Student: Which surface of the target, a GIY-YIG domain-containing protein, does this 65-residue minibinder cover?

The target sequence is: MAVKFYYVYILFSLKDRKLYIGYTENLAARLNEHCHGKVRATKTRLPLILIHYEAFTDKKDAKSREKFLKSGFGRSQLKKALQHKLRSLKYGFL

The starting binder is: MSKEELAKALRESILRELREEGRKEGKGSKAFRKLKRQLLESLKNFSLSEKFGNFSYITVTIKNV

Predicted complex (target, then binder):
Amino acid sequence: MAVKFYYVYILFSLKDRKLYIGYTENLAARLNEHCHGKVRATKTRLPLILIHYEAFTDKKDAKSREKFLKSGFGRSQLKKALQHKLRSLKYGFL
Amino acid sequence: MSKEELAKALRESILRELREEGRKEGKGSKAFRKLKRQLLESLKNFSLSEKFGNFSYITVTIKNV
Repeated sequence: MAVKFYYVYILFSLKDRKLYIGYTENLAARLNEHCHGKVRATKTRLPLILIHYEAFTDKKDAKSREKFLKSGFGRSQLKKALQHKLRSLKYGFL
Repeated sequence: MSKEELAKALRESILRELREEGRKEGKGSKAFRKLKRQLLESLKNFSLSEKFGNFSYITVTIKNV
């Protein structure tokens, strides 16, 4: 049987230079939806790029991770982990 | 599941997802080709995370965007 993955993914908006944190069980399909403006939360923030994702084999772990990363502390930890990538993308600059 | 088995499973899962999405896109748009390249590149360089002796998730940071 194929392994089922549950994804938490991080997009960076080239328009506003901020992050988007999402959850999906089909990463390719969901990212394609984002890129084609089919996701309400991000359609006005195009173009988007994928900068990070985490693939879990347990759904509850993935949902917990999503919730944590959307918290203020979790977001701060994420920015530290990605600091060099975000610096090169000029995170927060317009 | 071993480190190698988890890594292989991720590659297979992403490749399967890309094949399925490619059928829906037809010949593939510029946006889809860029997405496909990003995901394929992500499979070359990722970290496996262990939790209490088990490999339960993989962390991937895209190096070339």

Tutor: It covers an exposed strand edge and the neighbouring helix. Two binder helices lie against target Phe5, Tyr7 and the stretch from Leu27 to Asn32, while the binder's second strand and following loop pair with the target backbone from Ile51 to Thr57. All structures and outcomes here are computed predictions, untested by experiment. Each mutant is compared with the best design so far, the incumbent.

Student: Binder Tyr57 rests on target Phe56, and binder Ile62 on Leu50, Ile51 and Tyr53. What happens to affinity with Tyr57His+Ile62Trp?

Tutor: Predicted affinity holds steady, so the incumbent stays. His57 keeps target Phe56 and hydrogen-bonds to Glu54. Trp62 trades target Tyr53 for His52, and the backbone bonds to target Lys85 disappear. Gains and losses may cancel.

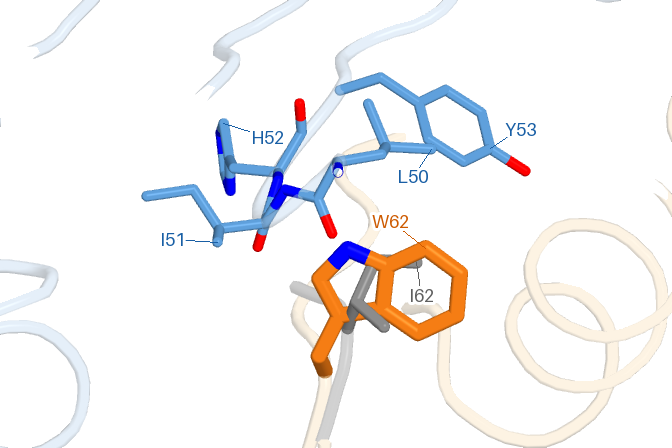
Ile62Trp beside target Leu50 to Tyr53, with the old side chain gray, the new one orange and target residues blue. In every panel, a dashed line is a polar contact in that particular model; the text goes by what most predictions agree on, which may be fewer bonds.

Student: Leu18, in the binder's first helix, touches target Ala28. How does Leu18Pro+Tyr57Asp bind compared with the incumbent?

Tutor: Far more weakly, the prediction says, and no reliable pose emerges. Proline probably disrupts the helix, though replacing the aromatic ring beside target Phe56 with a charge could also hurt.

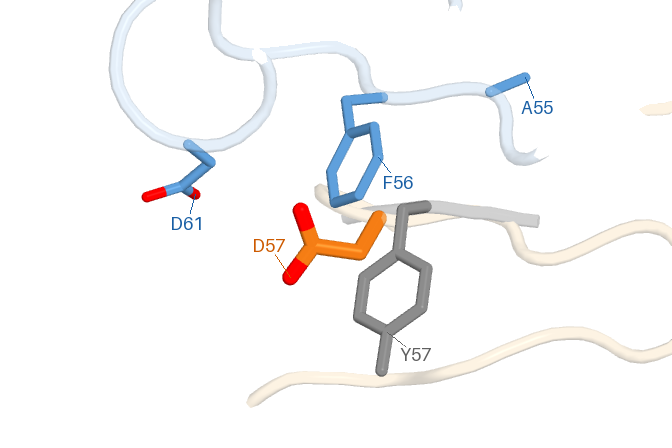
Tyr57Asp with target Ala55, Phe56 and Asp61.

Student: Is Tyr57Phe alone, at that Phe56 contact, a gain or a loss?

Tutor: Seemingly neither; a computed wash. Phe57 still lies against target Phe56, suggesting that the hydroxyl is dispensable.

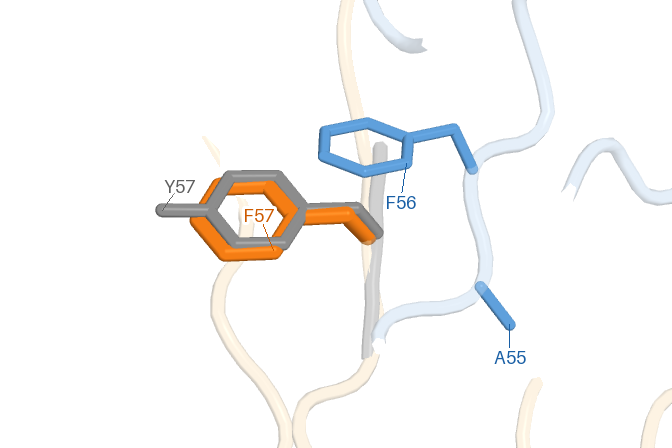
Tyr57Phe beside target Ala55 and Phe56.

Student: Binder Leu6 contacts target Phe5, and Gln38, in the second helix, grazes target Ile49 and Leu50. What does Leu6Ser+Gln38Arg do to affinity?

Tutor: Modelled affinity stays level. Ser6 nearly leaves Phe5, while Arg38 leans on Leu50 and hydrogen-bonds to its backbone. That benefit may be offset by the lost packing and the like charge of nearby target Lys85.

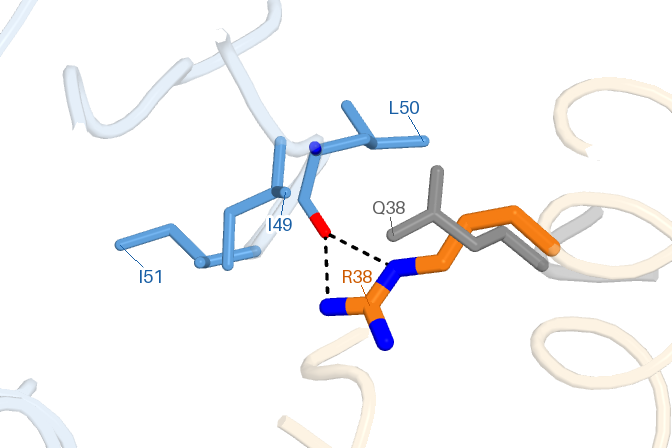
Gln38Arg with target Ile49, Leu50 and Ile51.

Student: Binder Ile14 sits against target Tyr7 and Leu27, and binder Ile62 against the strand edge. Describe how Ile14Tyr+Ile62Val binds.

Tutor: It is predicted to bind far more weakly, with no trustworthy pose. Tyrosine may be too bulky for position 14, but its effect cannot be separated from the shortening at 62.

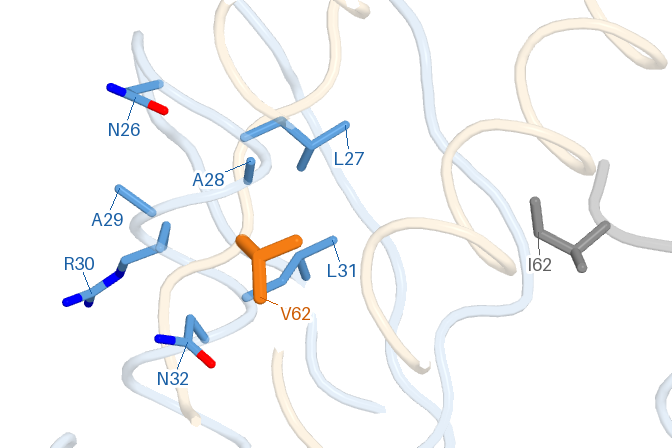
Ile62Val, with the mutant laid onto the incumbent's pose and target Asn26 to Asn32 drawn.

Student: Phe32, in the binder's second helix, touches target Asn32. Is Phe32Trp a gain or a loss?

Tutor: A predicted gain, and it becomes the incumbent. Trp32 spans target Ala28, Leu31, Asn32 and Cys35. Nearby, binder Ser29 reaches target His36, and binder Leu35 reaches Cys35 and Ile49. The broader ring appears to cover this helix face more fully.

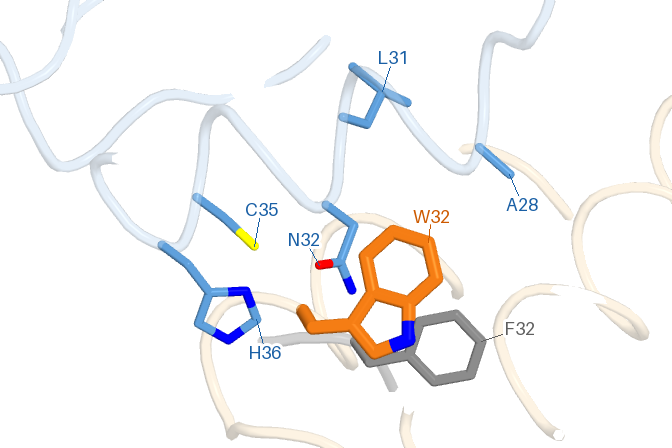
Phe32Trp with target Ala28, Leu31, Asn32, Cys35 and His36.

Student: The backbone of binder Lys63 hydrogen-bonds to target Lys85. What happens to affinity with Lys63Glu?

Tutor: It holds steady in the prediction. The bond persists, presumably because a backbone contact cares little about side-chain charge.

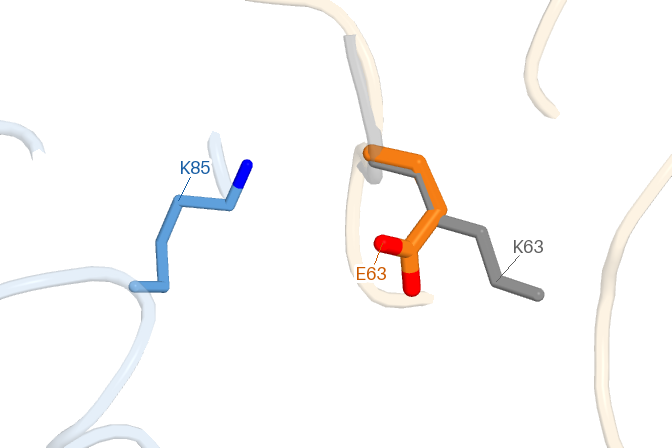
Lys63Glu beside target Lys85.

Student: With binder Leu6 on target Phe5 and Trp32 across the target helix, how does Leu6Tyr+Trp32Ile compare?

Tutor: It is expected to bind more weakly. Tyr6 adds contact with target Thr57 and a bond to the Ala55 backbone, but Ile32 retains only Asn32, and binder Ser29 releases target His36. Losing the large ring is the likelier cause.

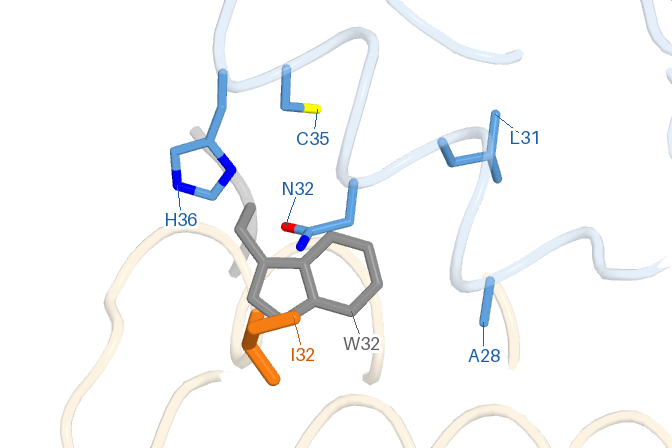
Trp32Ile with target Ala28, Leu31, Asn32, Cys35 and His36.

Student: Binder Ser29 hydrogen-bonds to target His36 from a loop, and binder Ile58 pairs backbones with Ala55. Is Ser29Tyr+Ile58Tyr a gain or a loss?

Tutor: A computed loss. Tyr58 preserves the pairing, but Tyr29 hardly reaches His36, and binder Glu25 loses its bond to target Asn32. The loop may need a small polar residue, although either mutation could be responsible.

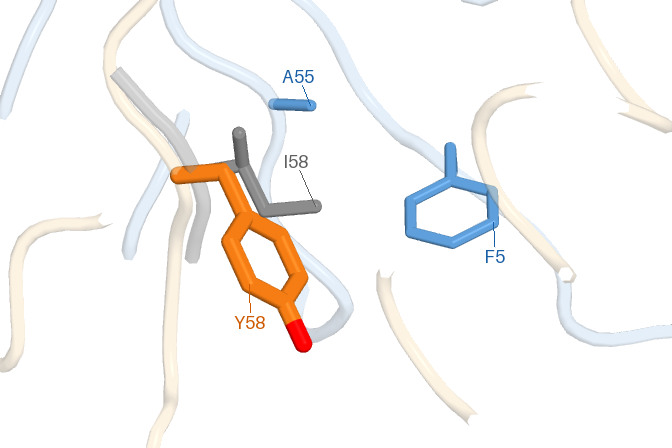
Ile58Tyr with target Phe5 and Ala55.

Student: Binder Ala9 touches target Val3 and Phe5, while binder Thr59 skims His52 to Glu54. What does Ala9Trp+Thr59Tyr do to affinity?

Tutor: Predicted affinity is about unchanged. Trp9 extends to target Met1 and Ala2, and Tyr59 settles on target His52 and Glu54. These additions may be too peripheral to matter.

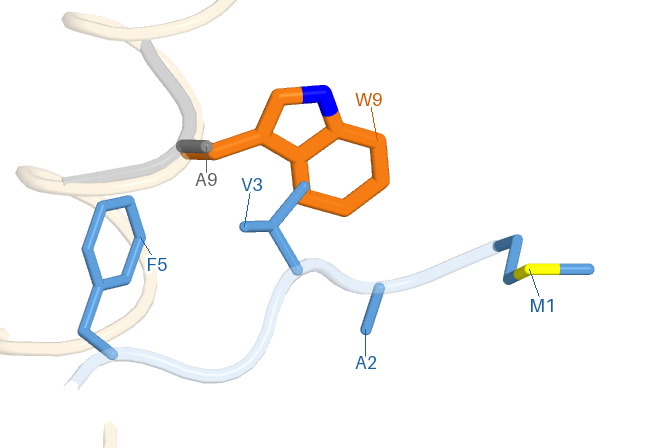
Ala9Trp with target Met1, Ala2, Val3 and Phe5.

Student: Binder Leu39 contacts target Ala28 and Tyr53, and binder Thr61 hydrogen-bonds to His52. Describe how Leu39Met+Thr61Tyr binds.

Tutor: Much as the incumbent does, by prediction. Met39 lies on target Leu27, Ala28 and Leu31, while Tyr61 exchanges the hydrogen bond for packing against target His52 and Leu82. It looks like an even trade.

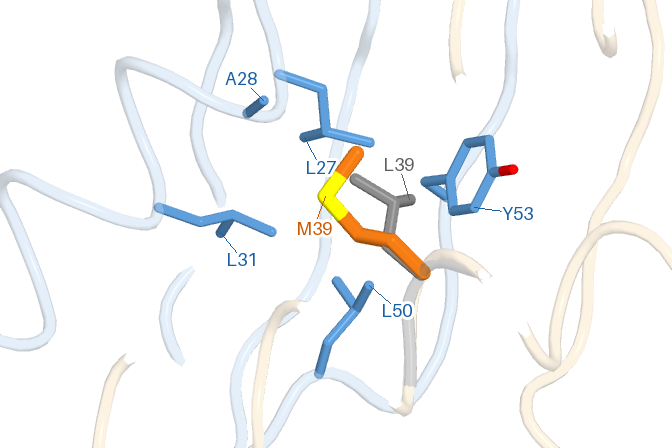
Leu39Met with target Leu27, Ala28, Leu31, Leu50 and Tyr53.

Student: Next to the lightly engaged Thr59, binder Val60 pairs with and rests on target Tyr53. Is Thr59Ser+Val60Ala a gain or a loss?

Tutor: A modelled gain, so both join Trp32 in the incumbent. Ser59 contacts target Glu54, Ala60 keeps the backbone bonds and packing, and binder Ile14 shifts from target Leu27 to Tyr53. Hydrogen bonds to target Tyr7 and Thr57 are lost. Smaller side chains may let the binder settle around Tyr53, but neither mutation can be credited alone.

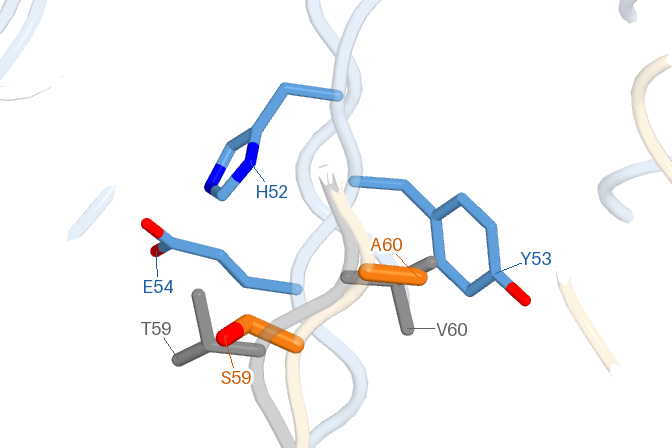
Thr59Ser+Val60Ala with target His52, Tyr53 and Glu54.

Student: Binder Glu17 touches target Asn26 and bonds to the Leu27 and Ala28 backbone, on the helix that Trp32 covers. What happens to affinity with Glu17Gln+Trp32Met?

Tutor: Predicted affinity falls. Gln17 keeps those contacts and adds a bond to target Tyr7, but Met32 loses target Ala28 and Leu31. A flexible chain seems a poor substitute for the flat ring.

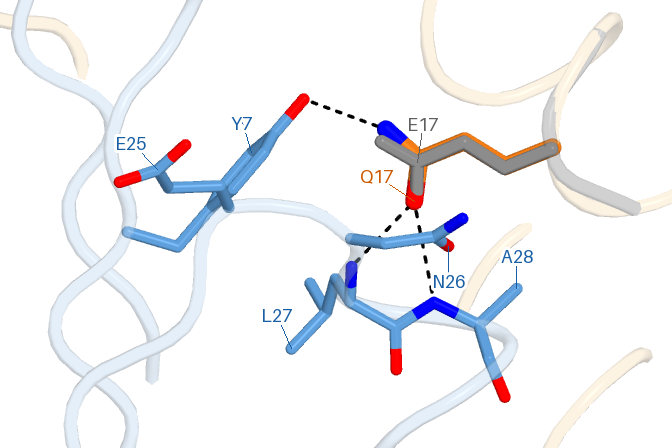
Glu17Gln with target Tyr7 and Glu25 to Ala28.

Student: Binder Ser13 lies against target Phe5. How does Ser13Glu+Glu17Gln compare with the incumbent?

Tutor: Its computed binding is about the same. Glu13 stays on Phe5, and Gln17 again bonds to target Tyr7. Glutamine seems tolerated here, which points to Met32 as the previous mutant's problem.

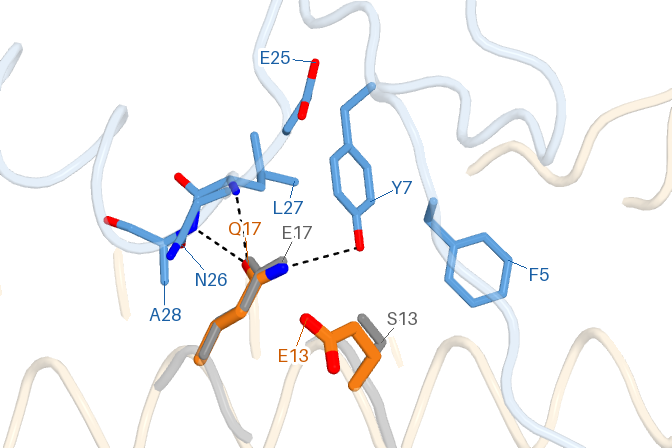
Ser13Glu+Glu17Gln with target Phe5, Tyr7 and Glu25 to Ala28.

Student: Binder Leu18 and Glu21 both cover target Ala28, with Glu21 also on Ala29. Is Leu18Met+Glu21Asp a gain or a loss?

Tutor: A large predicted loss. Met18 only brushes Ala28, and the shorter Asp21 leaves both alanines to bond with target Asn32, which loses its bond to binder Glu25. Uncovering the alanines may be what makes these conservative changes so costly.

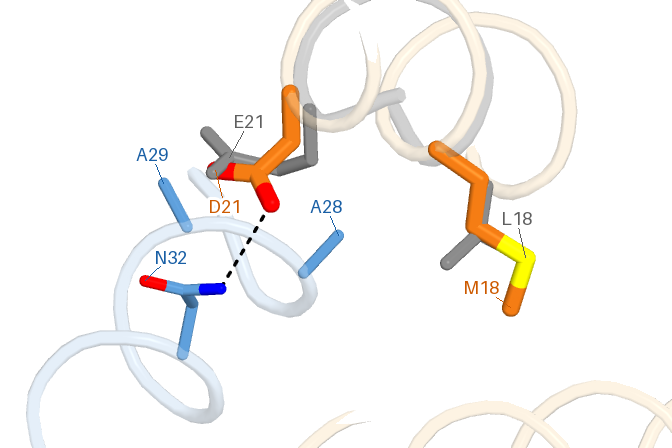
Leu18Met+Glu21Asp with target Ala28, Ala29 and Asn32.

Student: Binder Leu10 nestles among target Phe5, Tyr7 and Ala55, and binder Ala31 touches Cys35. What does Leu10Met+Ala31Leu do to affinity?

Tutor: Modelled affinity drops. Met10 loses Tyr7, while Leu31 adds target Pro47. Branched leucine may fit position 10 better, or the bulk at 31 may displace the second helix.

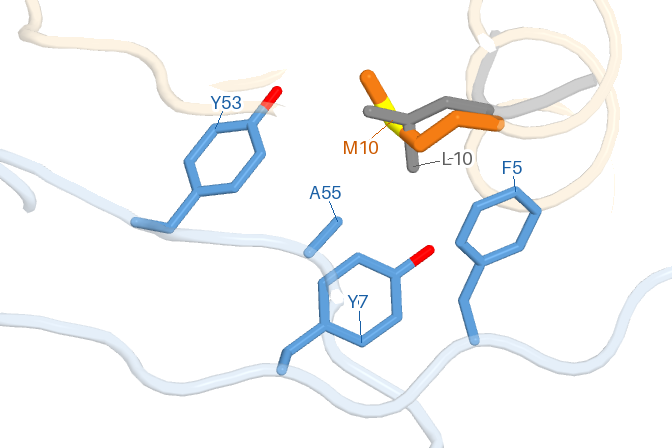
Leu10Met with target Phe5, Tyr7, Tyr53 and Ala55.

Student: At that same contact with target Cys35, how does Ala31Pro bind?

Tutor: It is expected to match the incumbent. Pro31 still touches Cys35, and is probably tolerated because it sits near the start of its helix.

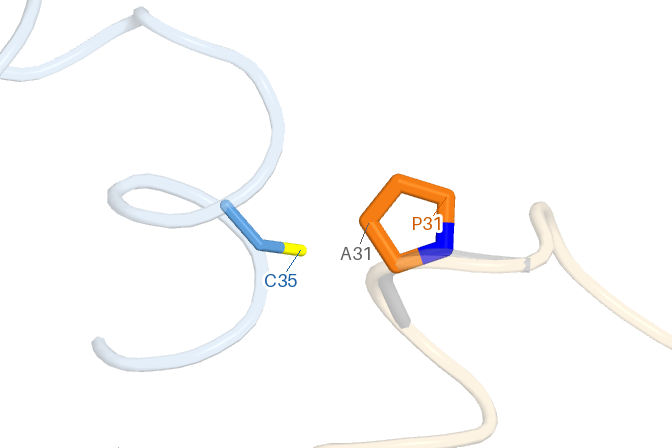
Ala31Pro beside target Cys35.

Student: Binder Glu21 and Trp32 both meet the target helix around Ala28. Is Glu21Val+Trp32Ile a gain or a loss?

Tutor: A loss, as computed. Val21 keeps both target alanines and adds Asn32, but Ile32 scarcely meets Asn32, and binder Ser29 again lets go of target His36. Removing tryptophan is once more the likely cost.

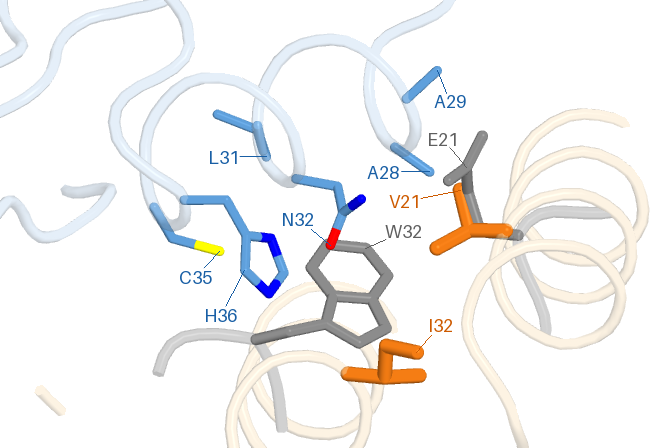
Glu21Val+Trp32Ile with target Ala28, Ala29, Leu31, Asn32, Cys35 and His36.

Student: Binder Leu10 faces target Phe5, Tyr7 and Ala55, and binder Ala60 faces Tyr53. What happens to affinity with Leu10Tyr+Ala60Glu?

Tutor: Predicted affinity falls steeply, leaving no dependable pose to inspect. Tyrosine may crowd the aromatic patch, and glutamate may bury a charge beside Tyr53.

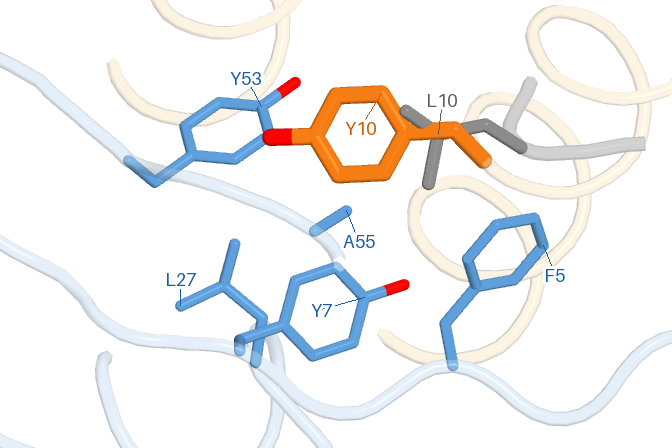
Leu10Tyr laid onto the incumbent's pose, with target Phe5, Tyr7, Leu27, Tyr53 and Ala55.

Student: Which design is best overall?

Tutor: The one carrying Phe32Trp+Thr59Ser+Val60Ala, which has a confidently modelled interface and is predicted to bind better than the start.

Its sequence is: MSKEELAKALRESILRELREEGRKEGKGSKAWRKLKRQLLESLKNFSLSEKFGNFSYISATIKNV

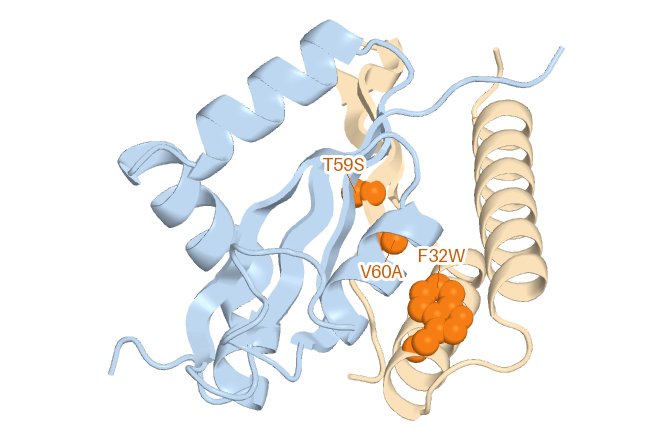
The final complex, with the target pale blue, the binder pale orange and the side chains that differ from the start as orange spheres.

Student: What does this target want from a binder?

Tutor: On the target helix, the predictions favor tryptophan at binder position 32, with Ser29 beside target His36 and binder Leu18 and Glu21 covering target Ala28. Position 17 can meet the helix backbone with glutamate or, apparently, glutamine. Against target Phe5, Tyr7 and Tyr53, they favor branched aliphatic residues, binder Leu10 and Ile14. Along the strand edge, they favor backbone pairing through binder positions 58, 60 and 62, with small side chains at 59 and 60 taken together.

Positions 57 and 63 allow some variation, and extra contacts at the rim bring no clear benefit. Though these warnings come from paired mutations, the predictions argue against shrinking Trp32, putting proline in the middle of the first helix, uncovering target Ala28, or placing tyrosine at binder position 10 or 14 or a charge at 60.